# Tuning a minibinder against a Bombilactobacillus IrrE N-terminal-like domain-containing protein

Target sequence: MDDLITYLLNYILNKGFGFETLNEAKSNWPSVADPTKNLIFINMNWHNQNELPFQIAHEIGHMIDGDSCYMYKKNYLMKIKSEDRADTFAINILKQYCEENDFCITNPIIFAQQFCIPRRLYNVVEYRWYA

Starting binder, 83 residues: MKRELTEEQQRLIRWLQWALQLAAQGYPMDEIAEGVIADDNAEARYFKRVIAKVFAEKEKNPEIDFLGMSDEELMAFVEEIEQ

Modelled complex:
């Protein structure tokens, strides 16, 4: 198992959350948090394994906040804010992983590329890096 | 009163809960029911059929809060619609 995946799964358990790995899932279905069940469903067959850590980290963010997009489906602004919080959490925990493991990544764009962070978030990664 | 679910029932409920979350996020229900489980054995075919039936009930009764149901409540609902 990837050291980063193990780090994230341990993070889930240390927070008192649960997860279910869905080893028989088709590769095109995403992982998803269910805060009402205190459970993250993780698709370990995701078609791009390099994207999986950010996907998991994003869902941990939803668990930390105790929300999901369905709670805000009638309020588009709150739905956007929920997704923004989860994205920001994912960036921060991946940065924390690097710091805890003494990975010396000094360029935020190289960091974002290495963790397959979506390009739409590169400005967020840069802002968090120098703020 | 709390009842214990069998291992098969627990697997079904986890797949159903994931399917319901995907539907809540806007993924098409027919694609979920047909395609979320990769296997094509007898158990997988049964689980896909149950997911499809629950999605049909969700369309008929959009006020039902499936995501808010406990594992036991959801399993009881599945048993009811299979009768």

The binder's first helix lies across target strand residues, including hydrophobic Val32 and Phe41 and acidic Glu20 and Asp34. Its second helix and adjoining loops meet a target loop bearing Glu24, Lys26, Trp29 and Pro30, while a later binder loop reaches target Lys37 and Tyr70.

All structures and binding changes here are computed, not measured at the bench. Each round mutates the parent sequence, meaning the best design so far.

## 1. Leu22 to Trp and Ala38 to Tyr

Can you say whether these two mutations raise binding?

Prediction: They don't; they lower it sharply, and the parent sequence stays.

Binder Leu22 rests on target Trp29 and Pro30, while binder Ala38 touches target Lys26 and pairs its backbone with that of Glu24. The variant cannot be placed reliably. Either larger ring may crowd the target loop.

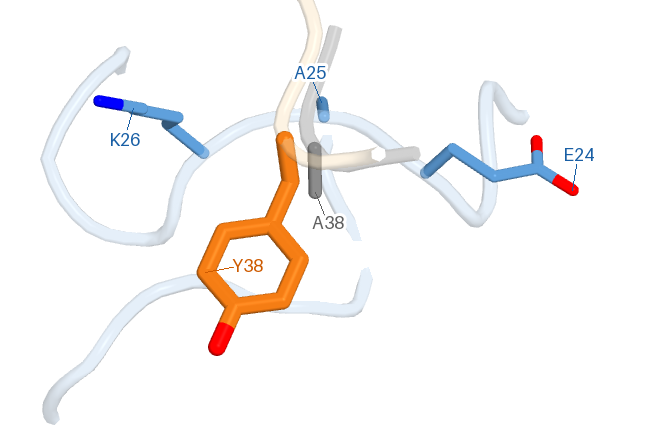
Ala38 to Tyr, with the old side chain gray, the new one orange, and target Glu24, Ala25 and Lys26 blue. These views use one predicted model apiece and draw its polar contacts as dashes; the discussion ignores those that don't recur across predictions.

## 2. Gln21 to Phe and Gln25 to Glu

Does this variant hold on to the target more tightly?

Prediction: Seemingly not; its grip loosens, and both mutations are dropped.

Binder Phe21 reaches target Ala33 and Ser68 but cannot make glutamine's hydrogen bond to Asp34. Binder Glu25 still touches target Cys69. The lost bond is a plausible cause, though the added charge could also matter.

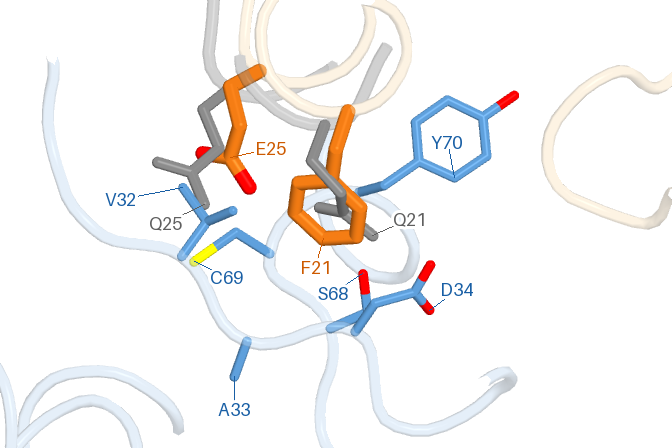
Gln21 to Phe and Gln25 to Glu, with target Val32, Asp34 and Cys69.

## 3. Leu22 to Met and Gly35 to Phe

Does this pair sacrifice binding strength?

Prediction: Yes, strength is sacrificed, so the parent sequence stands.

Binder Met22 adds a contact with target Val32. Binder Phe35 leans on target Lys26, but glycine's backbone hydrogen bond to target Trp29 disappears, as does binder Glu31's contact with that residue. A poorer fit around Trp29 may outweigh the additions.

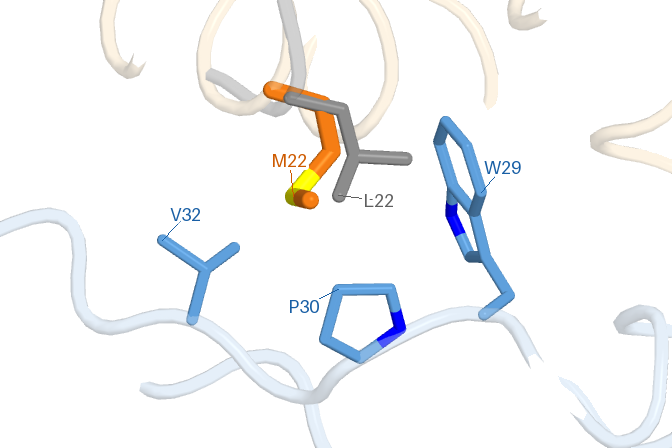
Leu22 to Met, with target Trp29, Pro30 and Val32.

## 4. Gln17 to Trp and Gln21 to Asn

Would you say these mutations raise binding?

Prediction: They don't; binding is flat, and the pair is not adopted.

Binder Trp17 meets target Lys37 and Phe41, as glutamine does. The shorter amide of binder Asn21 still hydrogen-bonds to target Asp34. Both positions keep their partners, consistent with little change.

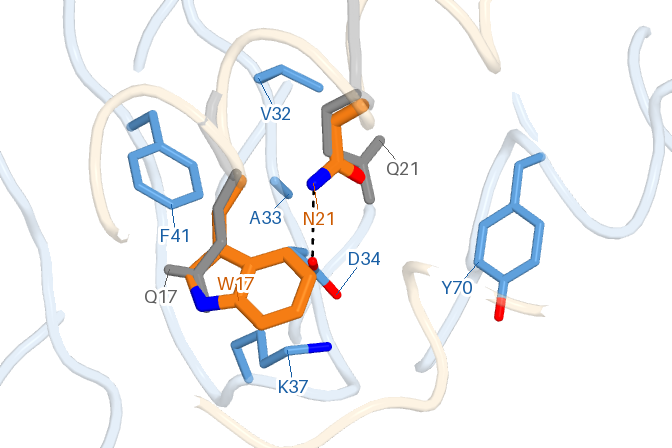
Gln17 to Trp and Gln21 to Asn, with target Val32, Asp34, Lys37 and Phe41.

## 5. Trp15 to Asn and Met69 to Glu

Does this variant grip the target more tightly?

Prediction: Seemingly not; its grip loosens greatly, and it is discarded.

Binder Trp15 covers target Glu24 and Ala25, and the backbone of binder Met69 bonds to target Lys37. No dependable complex emerges for the variant. Losing the broad indole surface may be responsible, but the glutamate's effect cannot be separated.

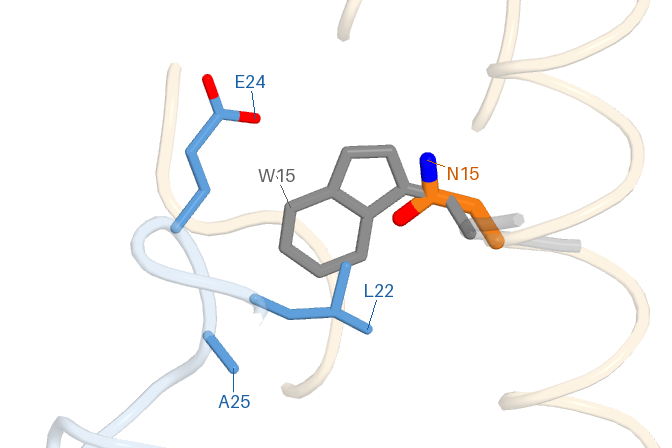
Trp15 to Asn, with target Leu22, Glu24 and Ala25.

## 6. Ile32 to Val

Does this mutation sacrifice binding strength?

Prediction: Yes, strength falls, so isoleucine stays.

Binder Val32 still touches target Trp29, but neighbouring binder Glu31 no longer does. Valine is one carbon smaller, which suggests that packing around this ring is sensitive to small losses of volume.

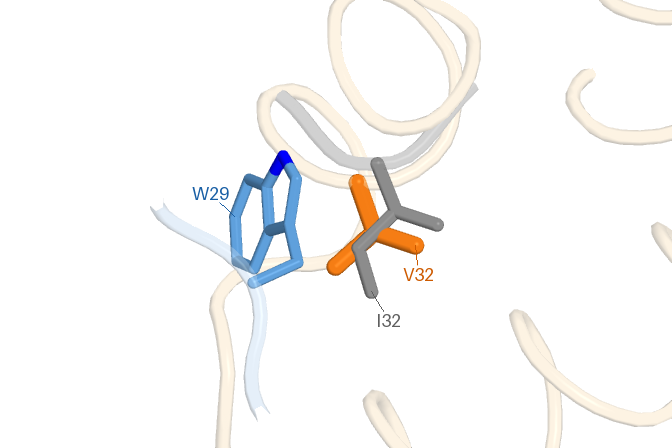
Ile32 to Val, with target Trp29.

## 7. Asp39 to Glu

Can you say whether the longer acid raises binding?

Prediction: It doesn't; binding is flat, and aspartate remains.

Either binder residue lies against target Glu24. Glutamate puts its negative charge close to the target's own, so the extra reach probably offers no useful interaction.

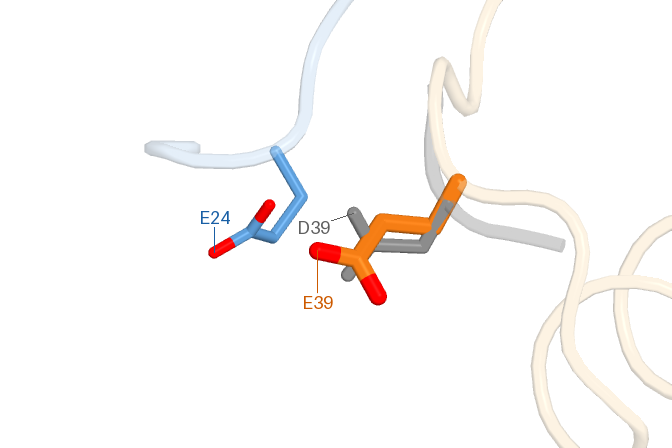
Asp39 to Glu, with target Glu24.

## 8. Trp18 to Met

Does the methionine variant hold on more tightly?

Prediction: Seemingly not; its hold is far weaker, and it is set aside.

Binder Trp18 nestles among target Leu22, Ala25, Trp29, Val32, Phe41 and Asn43 and hydrogen-bonds to the Pro30 backbone. With methionine, the binder finds no convincing placement. This pocket probably prefers a rigid ring with a hydrogen-bond donor, and methionine offers neither.

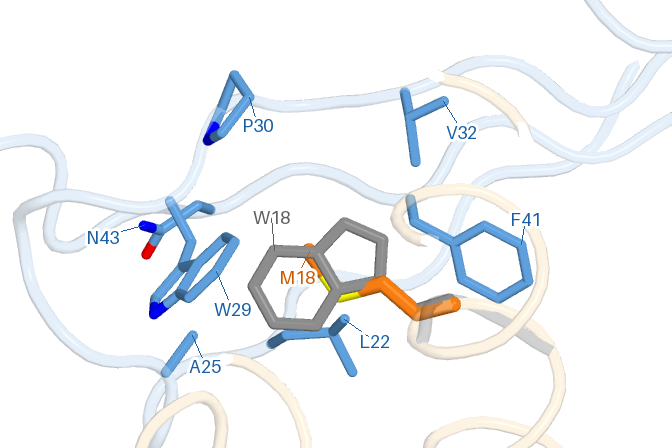
Trp18 to Met, with target Leu22, Trp29, Pro30, Val32 and Phe41.

## 9. Arg14 to Tyr

Does tyrosine here cost binding strength?

Prediction: Yes, a great deal, so the parent sequence is unchanged.

Binder Arg14 forms a salt bridge with target Glu20 and stretches over Leu39 and Phe41. The variant's position on the target is uncertain. A stiff, wide ring may fit poorly where a flexible chain lies.

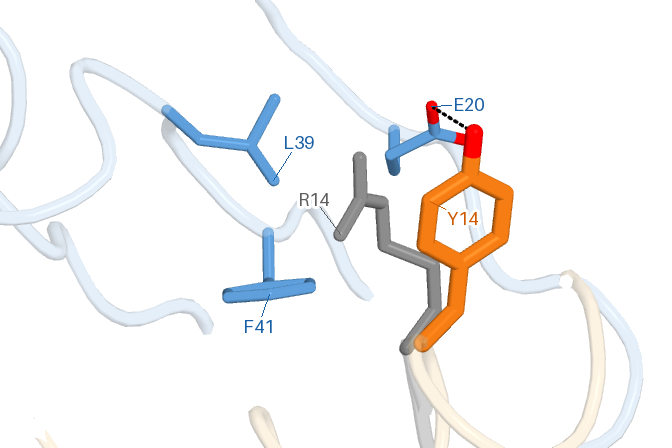
Arg14 to Tyr, with target Glu20, Leu39 and Phe41.

## 10. Arg14 to Lys

Would you say lysine raises binding?

Prediction: It doesn't; binding is about level, and arginine stays.

Binder Lys14 touches target Glu20 and Phe41 but gives up the salt bridge and the Leu39 contact. The bridge therefore looks dispensable, pointing to shape as tyrosine's likelier problem.

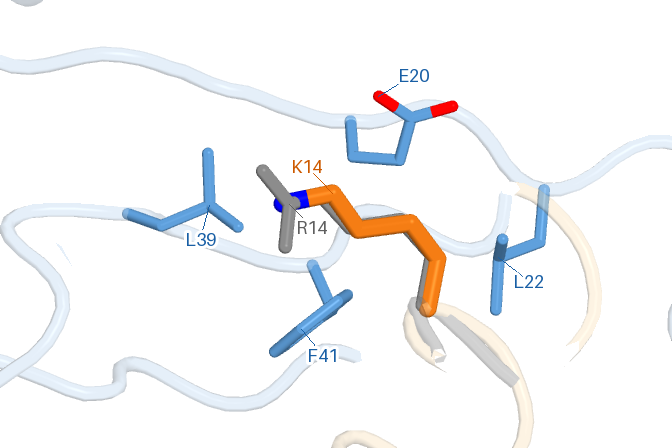
Arg14 to Lys, with target Glu20, Leu39 and Phe41.

## 11. Gly35 to Ser

Does the serine variant hold on more tightly?

Prediction: Seemingly yes, and Ser35 joins the parent sequence.

Binder Gly35 can bond to target Trp29 only through its backbone, whereas serine offers a side-chain hydrogen bond. Its hydroxyl plausibly secures the target loop while adding little bulk.

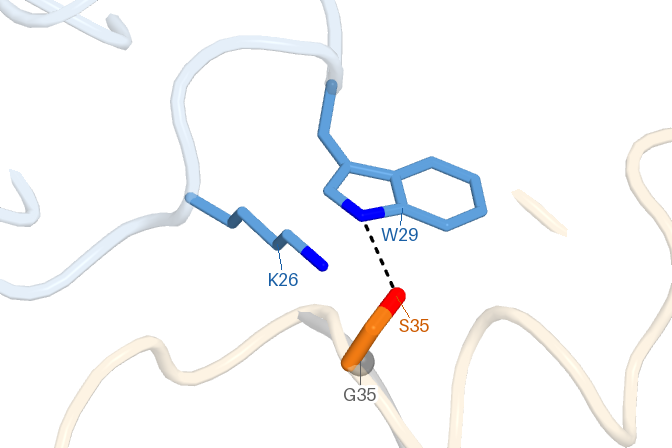
Gly35 to Ser, with target Lys26 and Trp29.

## 12. Trp15 to Met and Leu22 to Tyr

Do these mutations sacrifice binding strength?

Prediction: Yes, heavily, and neither is kept.

Binder Met15 retains target Leu22 but loses Glu24 and Ala25. Binder Tyr22 gains a hydrogen bond to the target Pro30 backbone while binder Trp18 loses its own, suggesting competition. Either mutation could explain the drop.

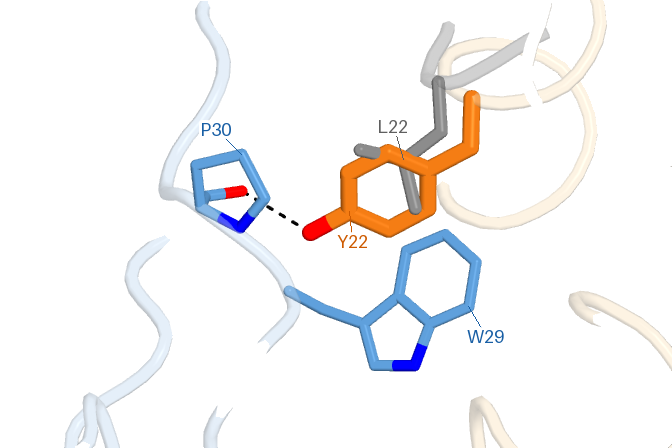
Leu22 to Tyr, with target Trp29 and Pro30.

## 13. Trp18 to Tyr

Can you say whether this exchange of rings raises binding?

Prediction: It does, and Tyr18 is carried forward.

Binder Tyr18 keeps target Leu22, Val32 and Phe41 and the bond to the Pro30 backbone, though it no longer lies against Ala25, Trp29 or Asn43. Binder Gln25 now reaches target Val32. Unlike methionine, tyrosine retains a ring and a donor, and its smaller ring may sit more comfortably than tryptophan's.

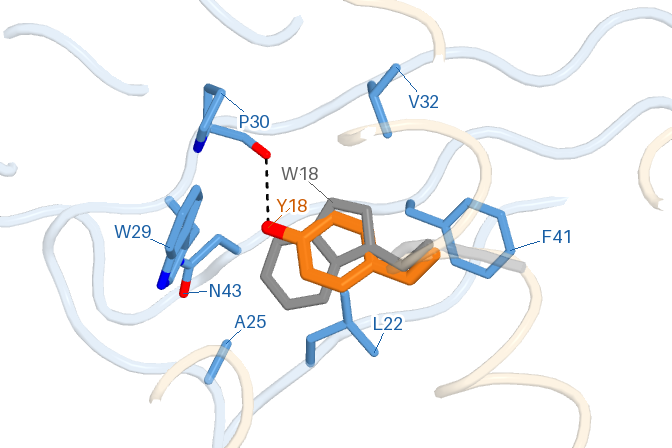
Trp18 to Tyr, with target Leu22, Pro30, Val32 and Phe41.

## 14. Gln25 to Asn

Does the shorter amide give a tighter grip?

Prediction: Seemingly not; the grip stays similar, and glutamine remains.

Binder residue 25 trades contact with target Val32 for contact with Cys69. Neither amide makes a hydrogen bond to the target, so this looks like an even exchange.

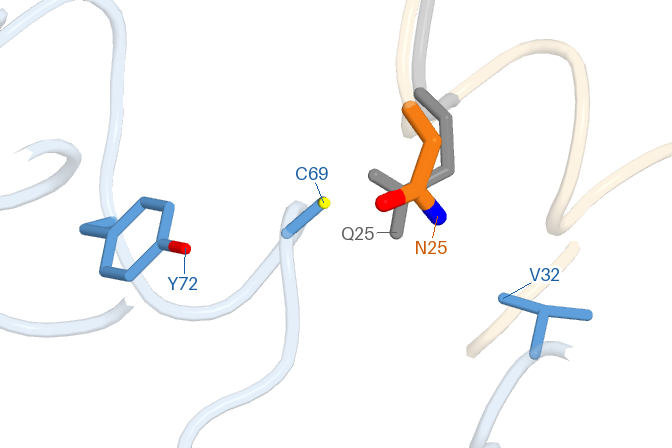
Gln25 to Asn, with target Val32, Cys69 and Tyr72.

## 15. Gln21 to Asn and Leu67 to Ile

Would you say this pair raises binding?

Prediction: It does, and both enter the parent sequence.

Binder Asn21 preserves the contact with target Val32 and the bond to Asp34. Binder Ile67 keeps target Lys37 and Tyr70 and adds a backbone hydrogen bond to Thr36. Isoleucine's branching near the backbone may reshape the binder loop, but neither mutation is tested alone, so neither can claim the gain.

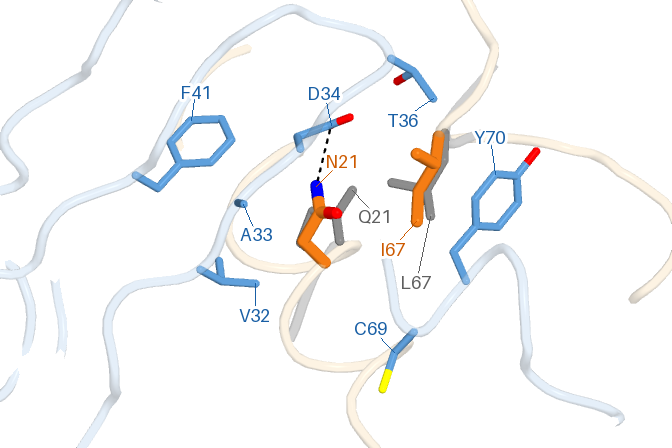
Gln21 to Asn and Leu67 to Ile, with target Val32, Asp34, Thr36 and Tyr70.

## 16. Arg14 to Leu

Does removing this charge sacrifice binding strength?

Prediction: No, strength is preserved, though without a gain arginine stays.

Binder Leu14 touches target Glu20, Leu22 and Phe41, so nonpolar contact seems sufficient without the salt bridge. Binder Ile67 also loses its bond to target Thr36, a reason not to overrate that bond.

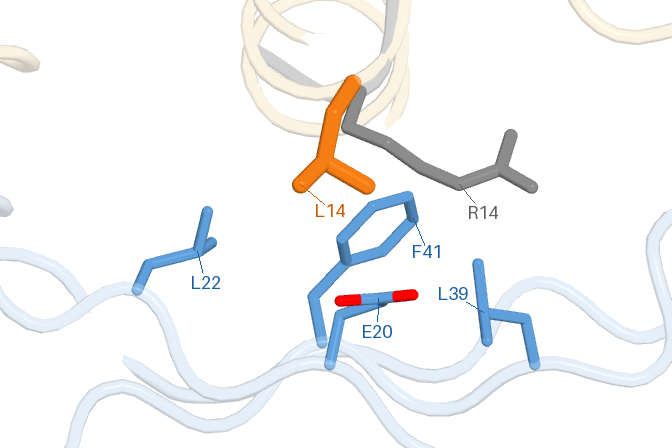
Arg14 to Leu, with target Glu20, Leu22, Leu39 and Phe41.

## What this target wants

The best design carries Trp18 to Tyr, Gln21 to Asn, Gly35 to Ser and Leu67 to Ile. It is predicted to bind far better than the start, with a confidently modelled interface.

Final sequence: MKRELTEEQQRLIRWLQYALNLAAQGYPMDEIAESVIADDNAEARYFKRVIAKVFAEKEKNPEIDFIGMSDEELMAFVEEIEQ

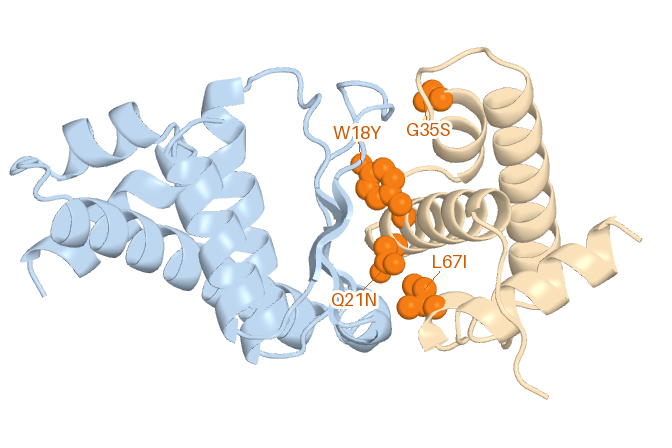
The final complex, with the target pale blue, the binder pale orange and the mutated side chains as orange spheres.

On the binder's first helix, the predictions favor an aromatic hydrogen-bond donor at 18, preferably tyrosine, facing target Pro30, Val32 and Phe41. They accept arginine, lysine or leucine at 14. An amide at 21 facing target Asp34 also looks useful, as do binder Trp15 and Leu22, although that evidence comes from paired mutations.

Around target Trp29, they favor isoleucine's full bulk at binder position 32 and a small hydroxyl at 35. Binder loop residues 36, 38, 67 and 69 supply backbone hydrogen bonds that seem worth preserving.

The predictions argue against tyrosine at 14, methionine at 18 and valine at 32, and more tentatively against aromatic rings at binder positions 21, 22, 35 and 38.